An antibody that approaches this site on uncharacterized protein R00369 from Rhizobium meliloti faces a mixed surface, where nonpolar side chains lie among acidic and basic ones. Covering the nonpolar groups is generally favorable, but taking water away from the charges beside them has a cost.

Target sequence: MLYAVLCYNDESVTSAWSKEEDERVMRDLSAVQRKYVEAGKLGPVARLVPTTAAATLRHSAGETIVMDGPFAETKEQLLGFYLIDCASLDEALDFARDLSNANPSTGSYEVRPLALYKPGELPS

Starting antibody Fv: VH: QVQLQQSGPRLVRPSQTLSLTCAISGDSIDAFFYTWNWIRQSPSRGLEWLGYTQLFSKVSNDYAVSVKSRITVNPDTSRNQFTLQLNSVTPEDTALYYCARLGYRTAFDYWGQGTLVTVSS VL: QSALTQPASVSGSPGQSITISCTGTSSDVGLIGVVSWYQQHPDKAPKVLLYYANKRASGVSSRFSGSKSGNTASLTISGLQAEDQADYHCSSLLRPYVWVFGGGTKLTVL

Here is the predicted structure of the unmutated complex.
Amino acid sequence: MLYAVLCYNDESVTSAWSKEEDERVMRDLSAVQRKYVEAGKLGPVARLVPTTAAATLRHSAGETIVMDGPFAETKEQLLGFYLIDCASLDEALDFARDLSNANPSTGSYEVRPLALYKPGELPS
Amino acid sequence: QVQLQQSGPRLVRPSQTLSLTCAISGDSIDAFFYTWNWIRQSPSRGLEWLGYTQLFSKVSNDYAVSVKSRITVNPDTSRNQFTLQLNSVTPEDTALYYCARLGYRTAFDYWGQGTLVTVSS
Amino acid sequence: QSALTQPASVSGSPGQSITISCTGTSSDVGLIGVVSWYQQHPDKAPKVLLYYANKRASGVSSRFSGSKSGNTASLTISGLQAEDQADYHCSSLLRPYVWVFGGGTKLTVL
């Protein structure tokens, strides 16, 4: 079964990491991802650019409006996501724990099973 | 600490293939969040991003439109290095070539020392 | 693909502030919010100064600051010093993993 693992953190905290801390976190995260790639469980992964590059289209009173920024100001912002093929929610949470242990800052990992998956085809 | 060390010939004749190598120390080429890039610099065009490689479960590549038909960037995990091959070179390919890591913060944070390649007969 | 436009040269006297602009040439590729700035001294590789338009890289002086408004990013150097004489390059993310650079700006300290 495919699960989405939505990774949230405070952009102001993660952007303030020292170069050494940043590189250590990236190395530890890469080790987690490699583990699940080798197990044949890791699907698509995406990392979003920061919310400074976001735009939000909002439908209000019968019309659409495009605004700069994310749809809401929040304490933690969506940084990216993983799709993972797990036998259970508990297994998907174990992956999220591995991600959390590799990251020194506070953060949130929302785990939800996919109801529909169509991988699509993107141009190369 | 991370270092990128370049090697390769400095003179290439027109119509031949330019081949450069970038050896990585202090990091691994299969690190998930990084891409490994080639960038060149000339007086007429300034800095020009050429392409990248990323190796994880599969090799992933993309290239600048201007060179896409002629370029290949390949990883070599056994030597922890990556290569540039640019086919059918002309004098317009004369430039200072750099390899660079794209870091997690979406900037080129480590650069090789540069290799000046001259394409002439 | 769209190019990033920078002035070819700027100059200033020690102690002054100067600003270097970087403007996207296409509205479809106006992702100047993911802009990085590089300093390059003669015969040296570029060195990252700023990322995400306004965040300083490790070890970079607070005299360097960045901003973005619309499709234009700006690098400001306050308290100009002789060692700031260098070439300055902006870059922006064009699409996932694909980058474009500006033409570069030569800064002369008078």

Numbering runs sequentially along each chain, and antibody residues are marked heavy or light. All structures and outcomes here are computed rather than measured, with binding judged from the interfaces of predicted complexes. Each candidate is built on the running best, initially the starting design.

## Candidate 1

Would heavy F33G and S57G with light V34L be a gain or a loss for predicted binding? A large loss.

Before the edits, heavy Phe33 in CDR-H1 rests against target Met26, Leu29 and Gln33, heavy Ser57 grazes target Val37, and light Val34 meets target Val49. Afterwards no reliable complex emerges. Stripping an aromatic ring from the target helix is a plausible cause, though it is not isolated.

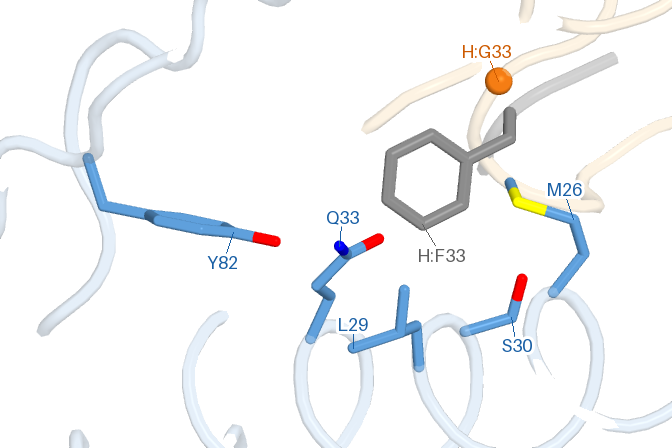
Heavy F33G is shown near target Met26, Leu29 and Gln33, with the old side chain gray, the new one orange and target residues blue. Dashes in these pictures mark polar contacts in a single prediction; the text follows the consensus of the predictions, so the two can differ.

## Candidate 2

Where does the variant with heavy Q54Y and T106D and light G33A land relative to the running best? Slightly above it in the predictions, so all three edits carry forward.

Heavy Thr106 in CDR-H3 only brushes target Arg47, whereas aspartate supplies the opposite charge for a salt bridge. Light Gly33 skims target Thr52, while alanine, with its added methyl, settles against target Ala53. Heavy position 54 makes no lasting contact either way. Either new contact could account for the small gain.

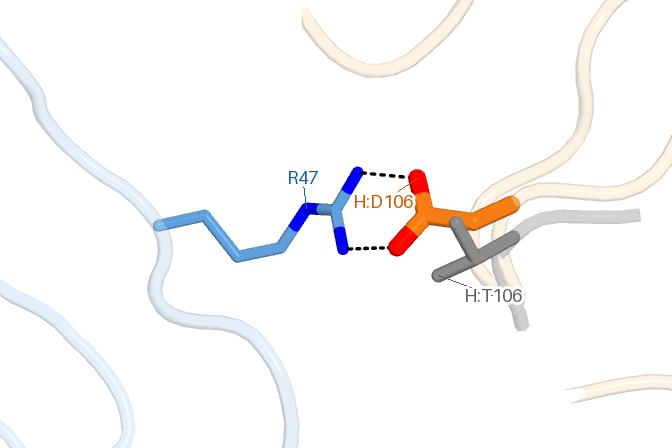
Heavy T106D is shown with target Arg47.

## Candidate 3

Are heavy F33G, S57G, R105H and D106P bad news for binding? Yes, they are predicted to be very bad news.

The antibody cannot be placed with confidence. Besides deleting the heavy Phe33 ring, the edits replace two salt-bridging CDR-H3 residues: heavy Asp106, paired with target Arg47, and heavy Arg105, paired with target Asp22 and hydrogen-bonded to the backbone of target Thr14 and Ser15. Their shares of the damage cannot be separated.

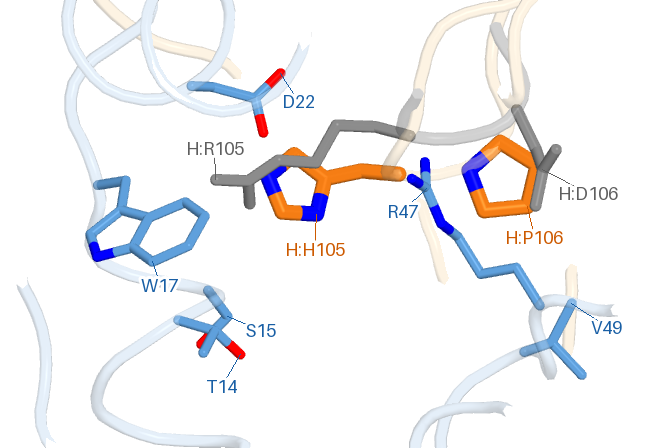
Heavy R105H and D106P appear with target Thr14, Ser15, Asp22 and Arg47.

## Candidate 4

Do heavy D30Y and S57I with light Y52R strengthen the antibody's hold? No, predicted binding gets weaker.

Heavy Asp30 forms a salt bridge with target Arg34, which tyrosine merely leans against. Light Arg52 keeps the tyrosine's contact with target Pro50 but brings positive charge near target Arg47. Heavy Ile57 remains marginal, and heavy Arg105 loses its hydrogen bonds to the target backbone. Poorer charge matching is a likely explanation.

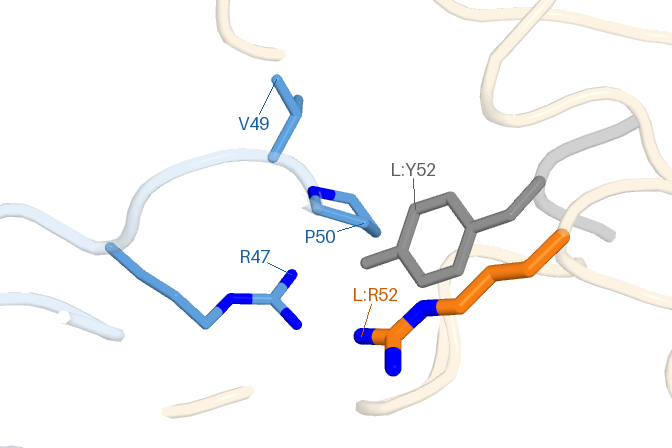
Light Y52R is shown with target Arg47, Val49 and Pro50.

## Candidate 5

Is the variant with heavy F33G, T35S, L55V and D106P likely to gain or lose affinity? It is predicted to lose a great deal.

No dependable binding geometry results. Heavy Thr35 and Leu55 have no stable target contacts to lose, so suspicion falls on the missing heavy Phe33 ring and the salt bridge to target Arg47. Proline may also constrain the CDR-H3 backbone.

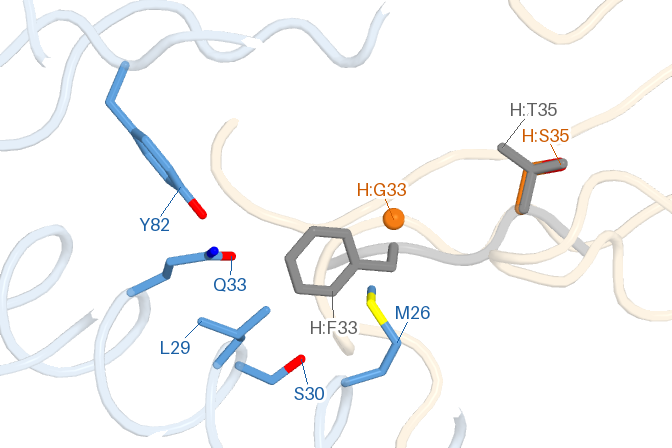
Heavy F33G and T35S appear with target Met26, Leu29 and Gln33.

## Candidate 6

What is the expected effect of heavy R105H and D106W? They are expected to diminish binding.

Heavy His105 still touches target Ser15, but it gives up the arginine's backbone hydrogen bonds and offers target Asp22 a hydrogen bond in place of a salt bridge. Heavy Trp106 lies against target Arg47 and Val49 without pairing the charge. Added bulk and new light-chain hydrogen bonds apparently fail to repay those losses.

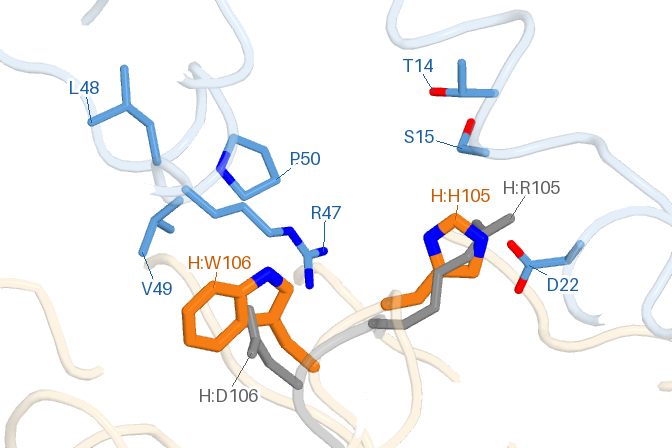
Heavy R105H and D106W are shown with target Ser15, Asp22, Arg47 and Val49.

## Candidate 7

Would heavy F32L, F33Y, R105Y and Y110Q be a gain or a loss? A large predicted loss.

All four original residues engage the target. Heavy Phe32 and Phe33 cover the helix between target Met26 and Arg34, heavy Arg105 pairs with target Asp22, and heavy Tyr110 meets target Lys19 and Glu23. The new complex is too uncertain to interpret, so whether the conservative F33Y is tolerable alone stays unknown.

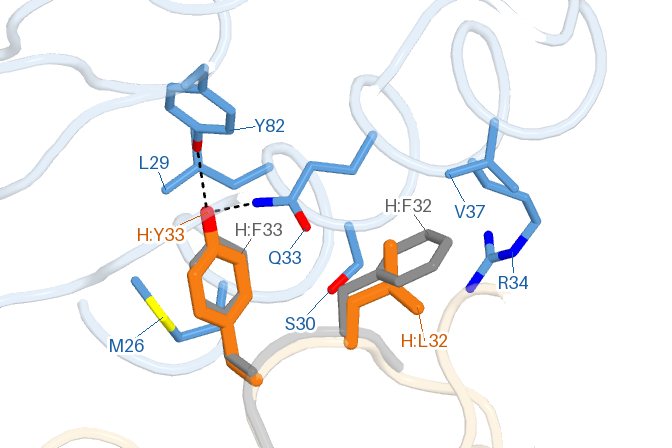
Heavy F33Y and F32L appear with target Met26, Leu29, Ser30, Gln33 and Arg34.

## Candidate 8

Where do heavy K58G and light Y97L put the design relative to the running best? Above it in the predictions, and both edits are kept.

Neither position, in CDR-H2 and CDR-L3 respectively, steadily touches the target before or after. Elsewhere, heavy Asp30 gains a backbone hydrogen bond with target Arg34, and heavy Tyr104 and Asp109 settle against target Lys19, while other contacts disappear. The loops may adjust indirectly, but the contacts do not clearly explain the gain.

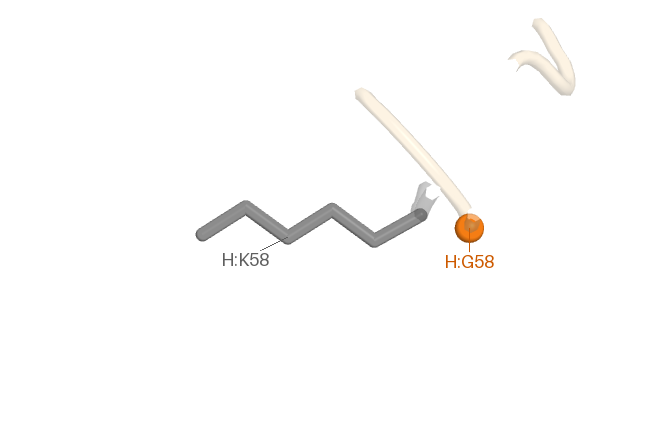
Heavy K58G is shown with no target residue close enough to draw.

## Candidate 9

Are heavy A31I, S57G and G103D bad news for predicted binding? Neither bad nor good, so the running best stands.

Heavy Ala31 hardly reaches target Ser30, whereas isoleucine spreads across target Met26, Arg27 and Ser30. Heavy Gly57 stays marginal, and heavy Asp103 finds no steady target partner. Heavy Asp27 gains a salt bridge with target Arg27 but also nears the like-charged target Glu23. With some aromatic contacts lost elsewhere, gains and costs may cancel.

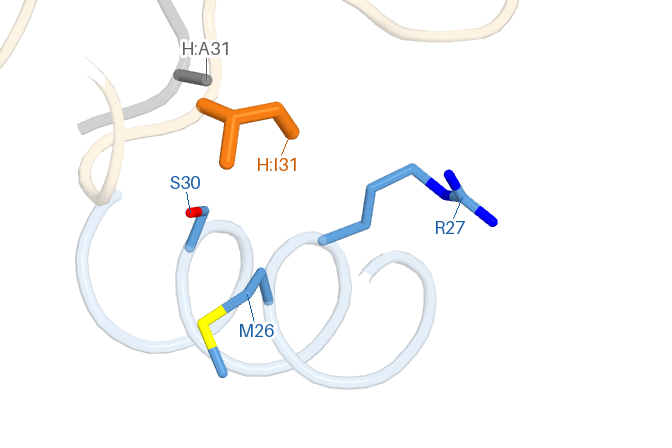
Heavy A31I is shown with target Met26, Arg27 and Ser30.

## Candidate 10

Do heavy S57G and D106G with light L97G tighten the hold on the target? No, modelled binding gets much weaker.

Heavy Gly106 loses the salt bridge to target Arg47, while the other two positions have little or no contact to lose. Heavy Asp30 and Phe32 also give up contacts with target Arg34. Three new glycines might make the loops too flexible.

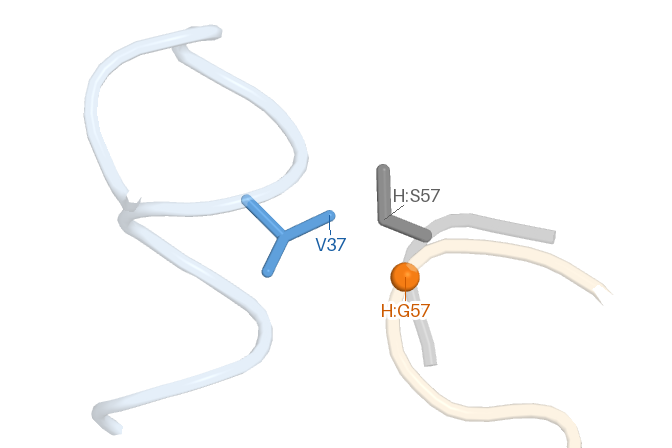
Heavy S57G appears with target Val37.

## Candidate 11

Is the variant with heavy A31S, S57G and D106G and light W99Q likely to gain or lose affinity? Likely neither: predicted affinity holds, and the edits are not kept.

Heavy Ser31, like alanine, only skims target Ser30, and light position 99 has no steady contact either way. The salt bridge to target Arg47 vanishes again, this time without net cost. That bridge therefore seems dispensable in some settings, and its loss alone cannot explain candidate 10.

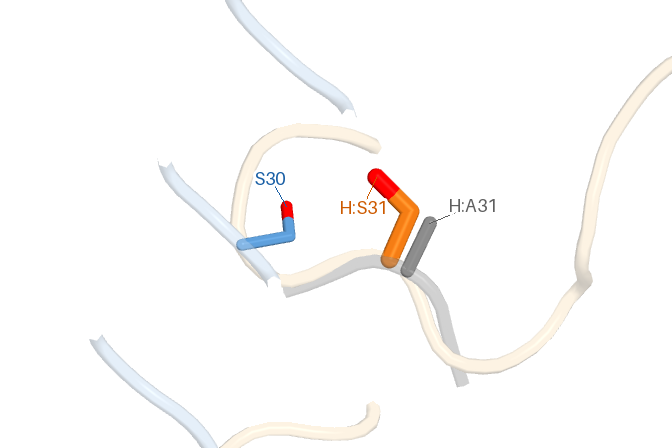
Heavy A31S is shown with target Ser30.

## Candidate 12

What effect should heavy F33G, S57G and R105H have on binding? They are expected to diminish it greatly.

Heavy Gly33 retains none of the ring's contacts with target Met26, Leu29, Ser30 and Gln33, and heavy Gly57 loses touch with target Val37. Heavy His105 still hydrogen-bonds to the target backbone but lacks the salt bridge to target Asp22. The antibody shifts on the target, perhaps because two anchors weaken together.

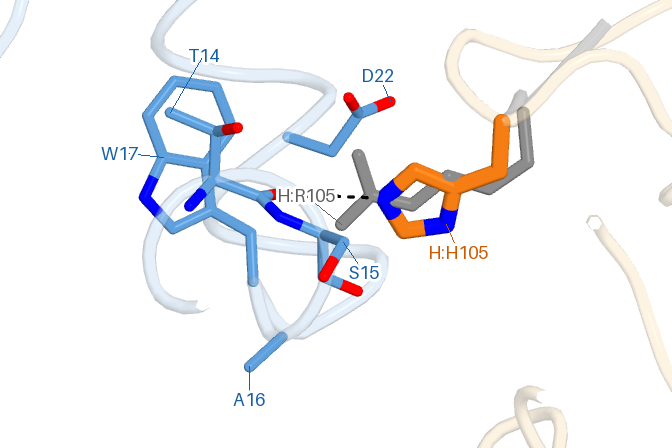
Heavy R105H appears with target Thr14, Ser15, Trp17 and Asp22.

## Candidate 13

Would heavy F33G, S60E and D106P with light W99Q be a gain or a loss? A predicted loss.

Heavy Gly33 keeps only a faint touch on target Met26, and heavy Pro106 cannot pair with target Arg47. The other edited positions make no consistent contact. Uncovering the helix again looks costly. The drop is milder than in other F33G candidates, for reasons the contacts leave unclear.

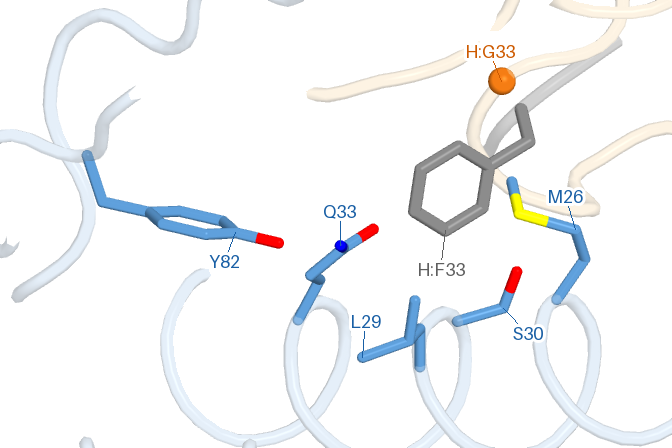
Heavy F33G is shown with target Met26, Leu29, Ser30 and Gln33.

## Candidate 14

Where does the variant with heavy A31I and S60E and light V34L and K55I land? Above the running best in the predictions, so all four edits carry forward.

Heavy Ile31 again replaces alanine's slight touch with packing against target Met26, Arg27 and Ser30, and heavy Asp27 again pairs with target Arg27. Light Leu34 meets target Val49 as valine does, while the other two positions lack steady contacts. Fuller helix coverage may help, but candidate 9 has it without improving, so the accompanying edits probably matter.

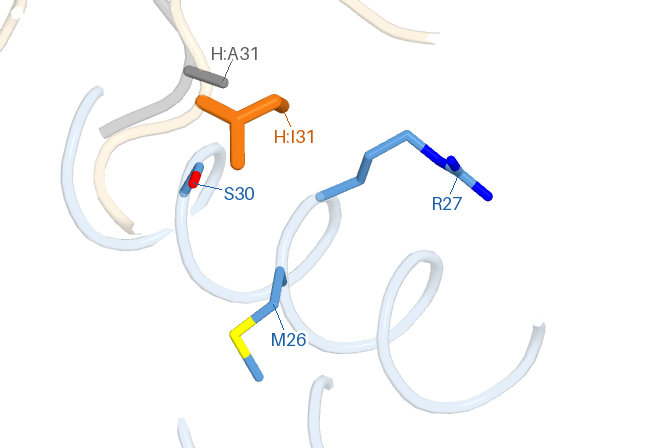
Heavy A31I appears with target Met26, Arg27 and Ser30.

## Candidate 15

Are heavy F33T and Y34R with light A33L and L34V bad news? Yes, binding is predicted to suffer.

Heavy Thr33 touches target Met26 and hydrogen-bonds to its backbone, but loses the ring's reach to target Leu29 and Gln33. Heavy Arg34 keeps the tyrosine's contact with target Met26 and pairs with target Glu23, yet sits near the positive target Arg27. Light Leu33 has less contact with target Ala53 than alanine does, and light Val34 still meets target Val49. The new polar bonds apparently cannot offset lost packing and possible repulsion.

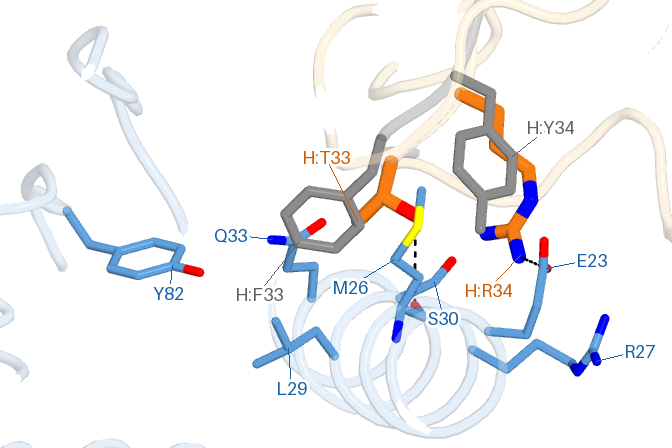
Heavy F33T and Y34R are shown with target Glu23, Met26, Arg27, Leu29 and Gln33.

## What the predictions favor

The overall best is candidate 14, predicted to bind far better than the start. It carries heavy A31I, Q54Y, K58G, S60E and T106D, and light G33A, V34L, K55I and Y97L.

Final sequence: VH: QVQLQQSGPRLVRPSQTLSLTCAISGDSIDIFFYTWNWIRQSPSRGLEWLGYTYLFSGVENDYAVSVKSRITVNPDTSRNQFTLQLNSVTPEDTALYYCARLGYRDAFDYWGQGTLVTVSS VL: QSALTQPASVSGSPGQSITISCTGTSSDVGLIALVSWYQQHPDKAPKVLLYYANIRASGVSSRFSGSKSGNTASLTISGLQAEDQADYHCSSLLRPLVWVFGGGTKLTVL

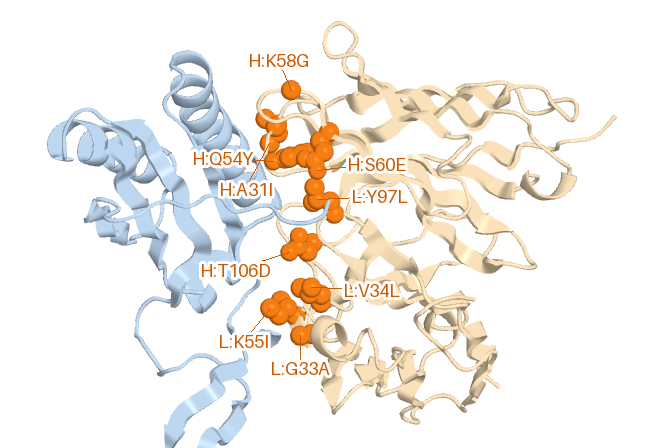
The whole final complex shows the target in pale blue and the antibody in pale orange, with side chains that differ from the start as orange spheres.

The predictions favor large nonpolar and aromatic side chains along the target helix from Met26 to Val37: heavy Ile31, Phe32, Phe33, Tyr34 and Phe56. Every candidate replacing heavy Phe33 fares worse, although none changes it alone. Light Ala33, Leu34 and Tyr52 cover a smaller patch at target Val49, Pro50 and Ala53.

Around this core, they favor complementary charges: heavy Asp30 for target Arg34, heavy Arg105 for target Asp22 and, less consistently, heavy Asp106 for target Arg47. Heavy Asp27, Arg101 and Asp109 also form salt bridges but are untested. Because edits come in groups, the warnings are inferences: avoid shrinking heavy Phe33, trading the charges at heavy 30 and 105 for neutral rings, or placing arginine beside the target's own arginines.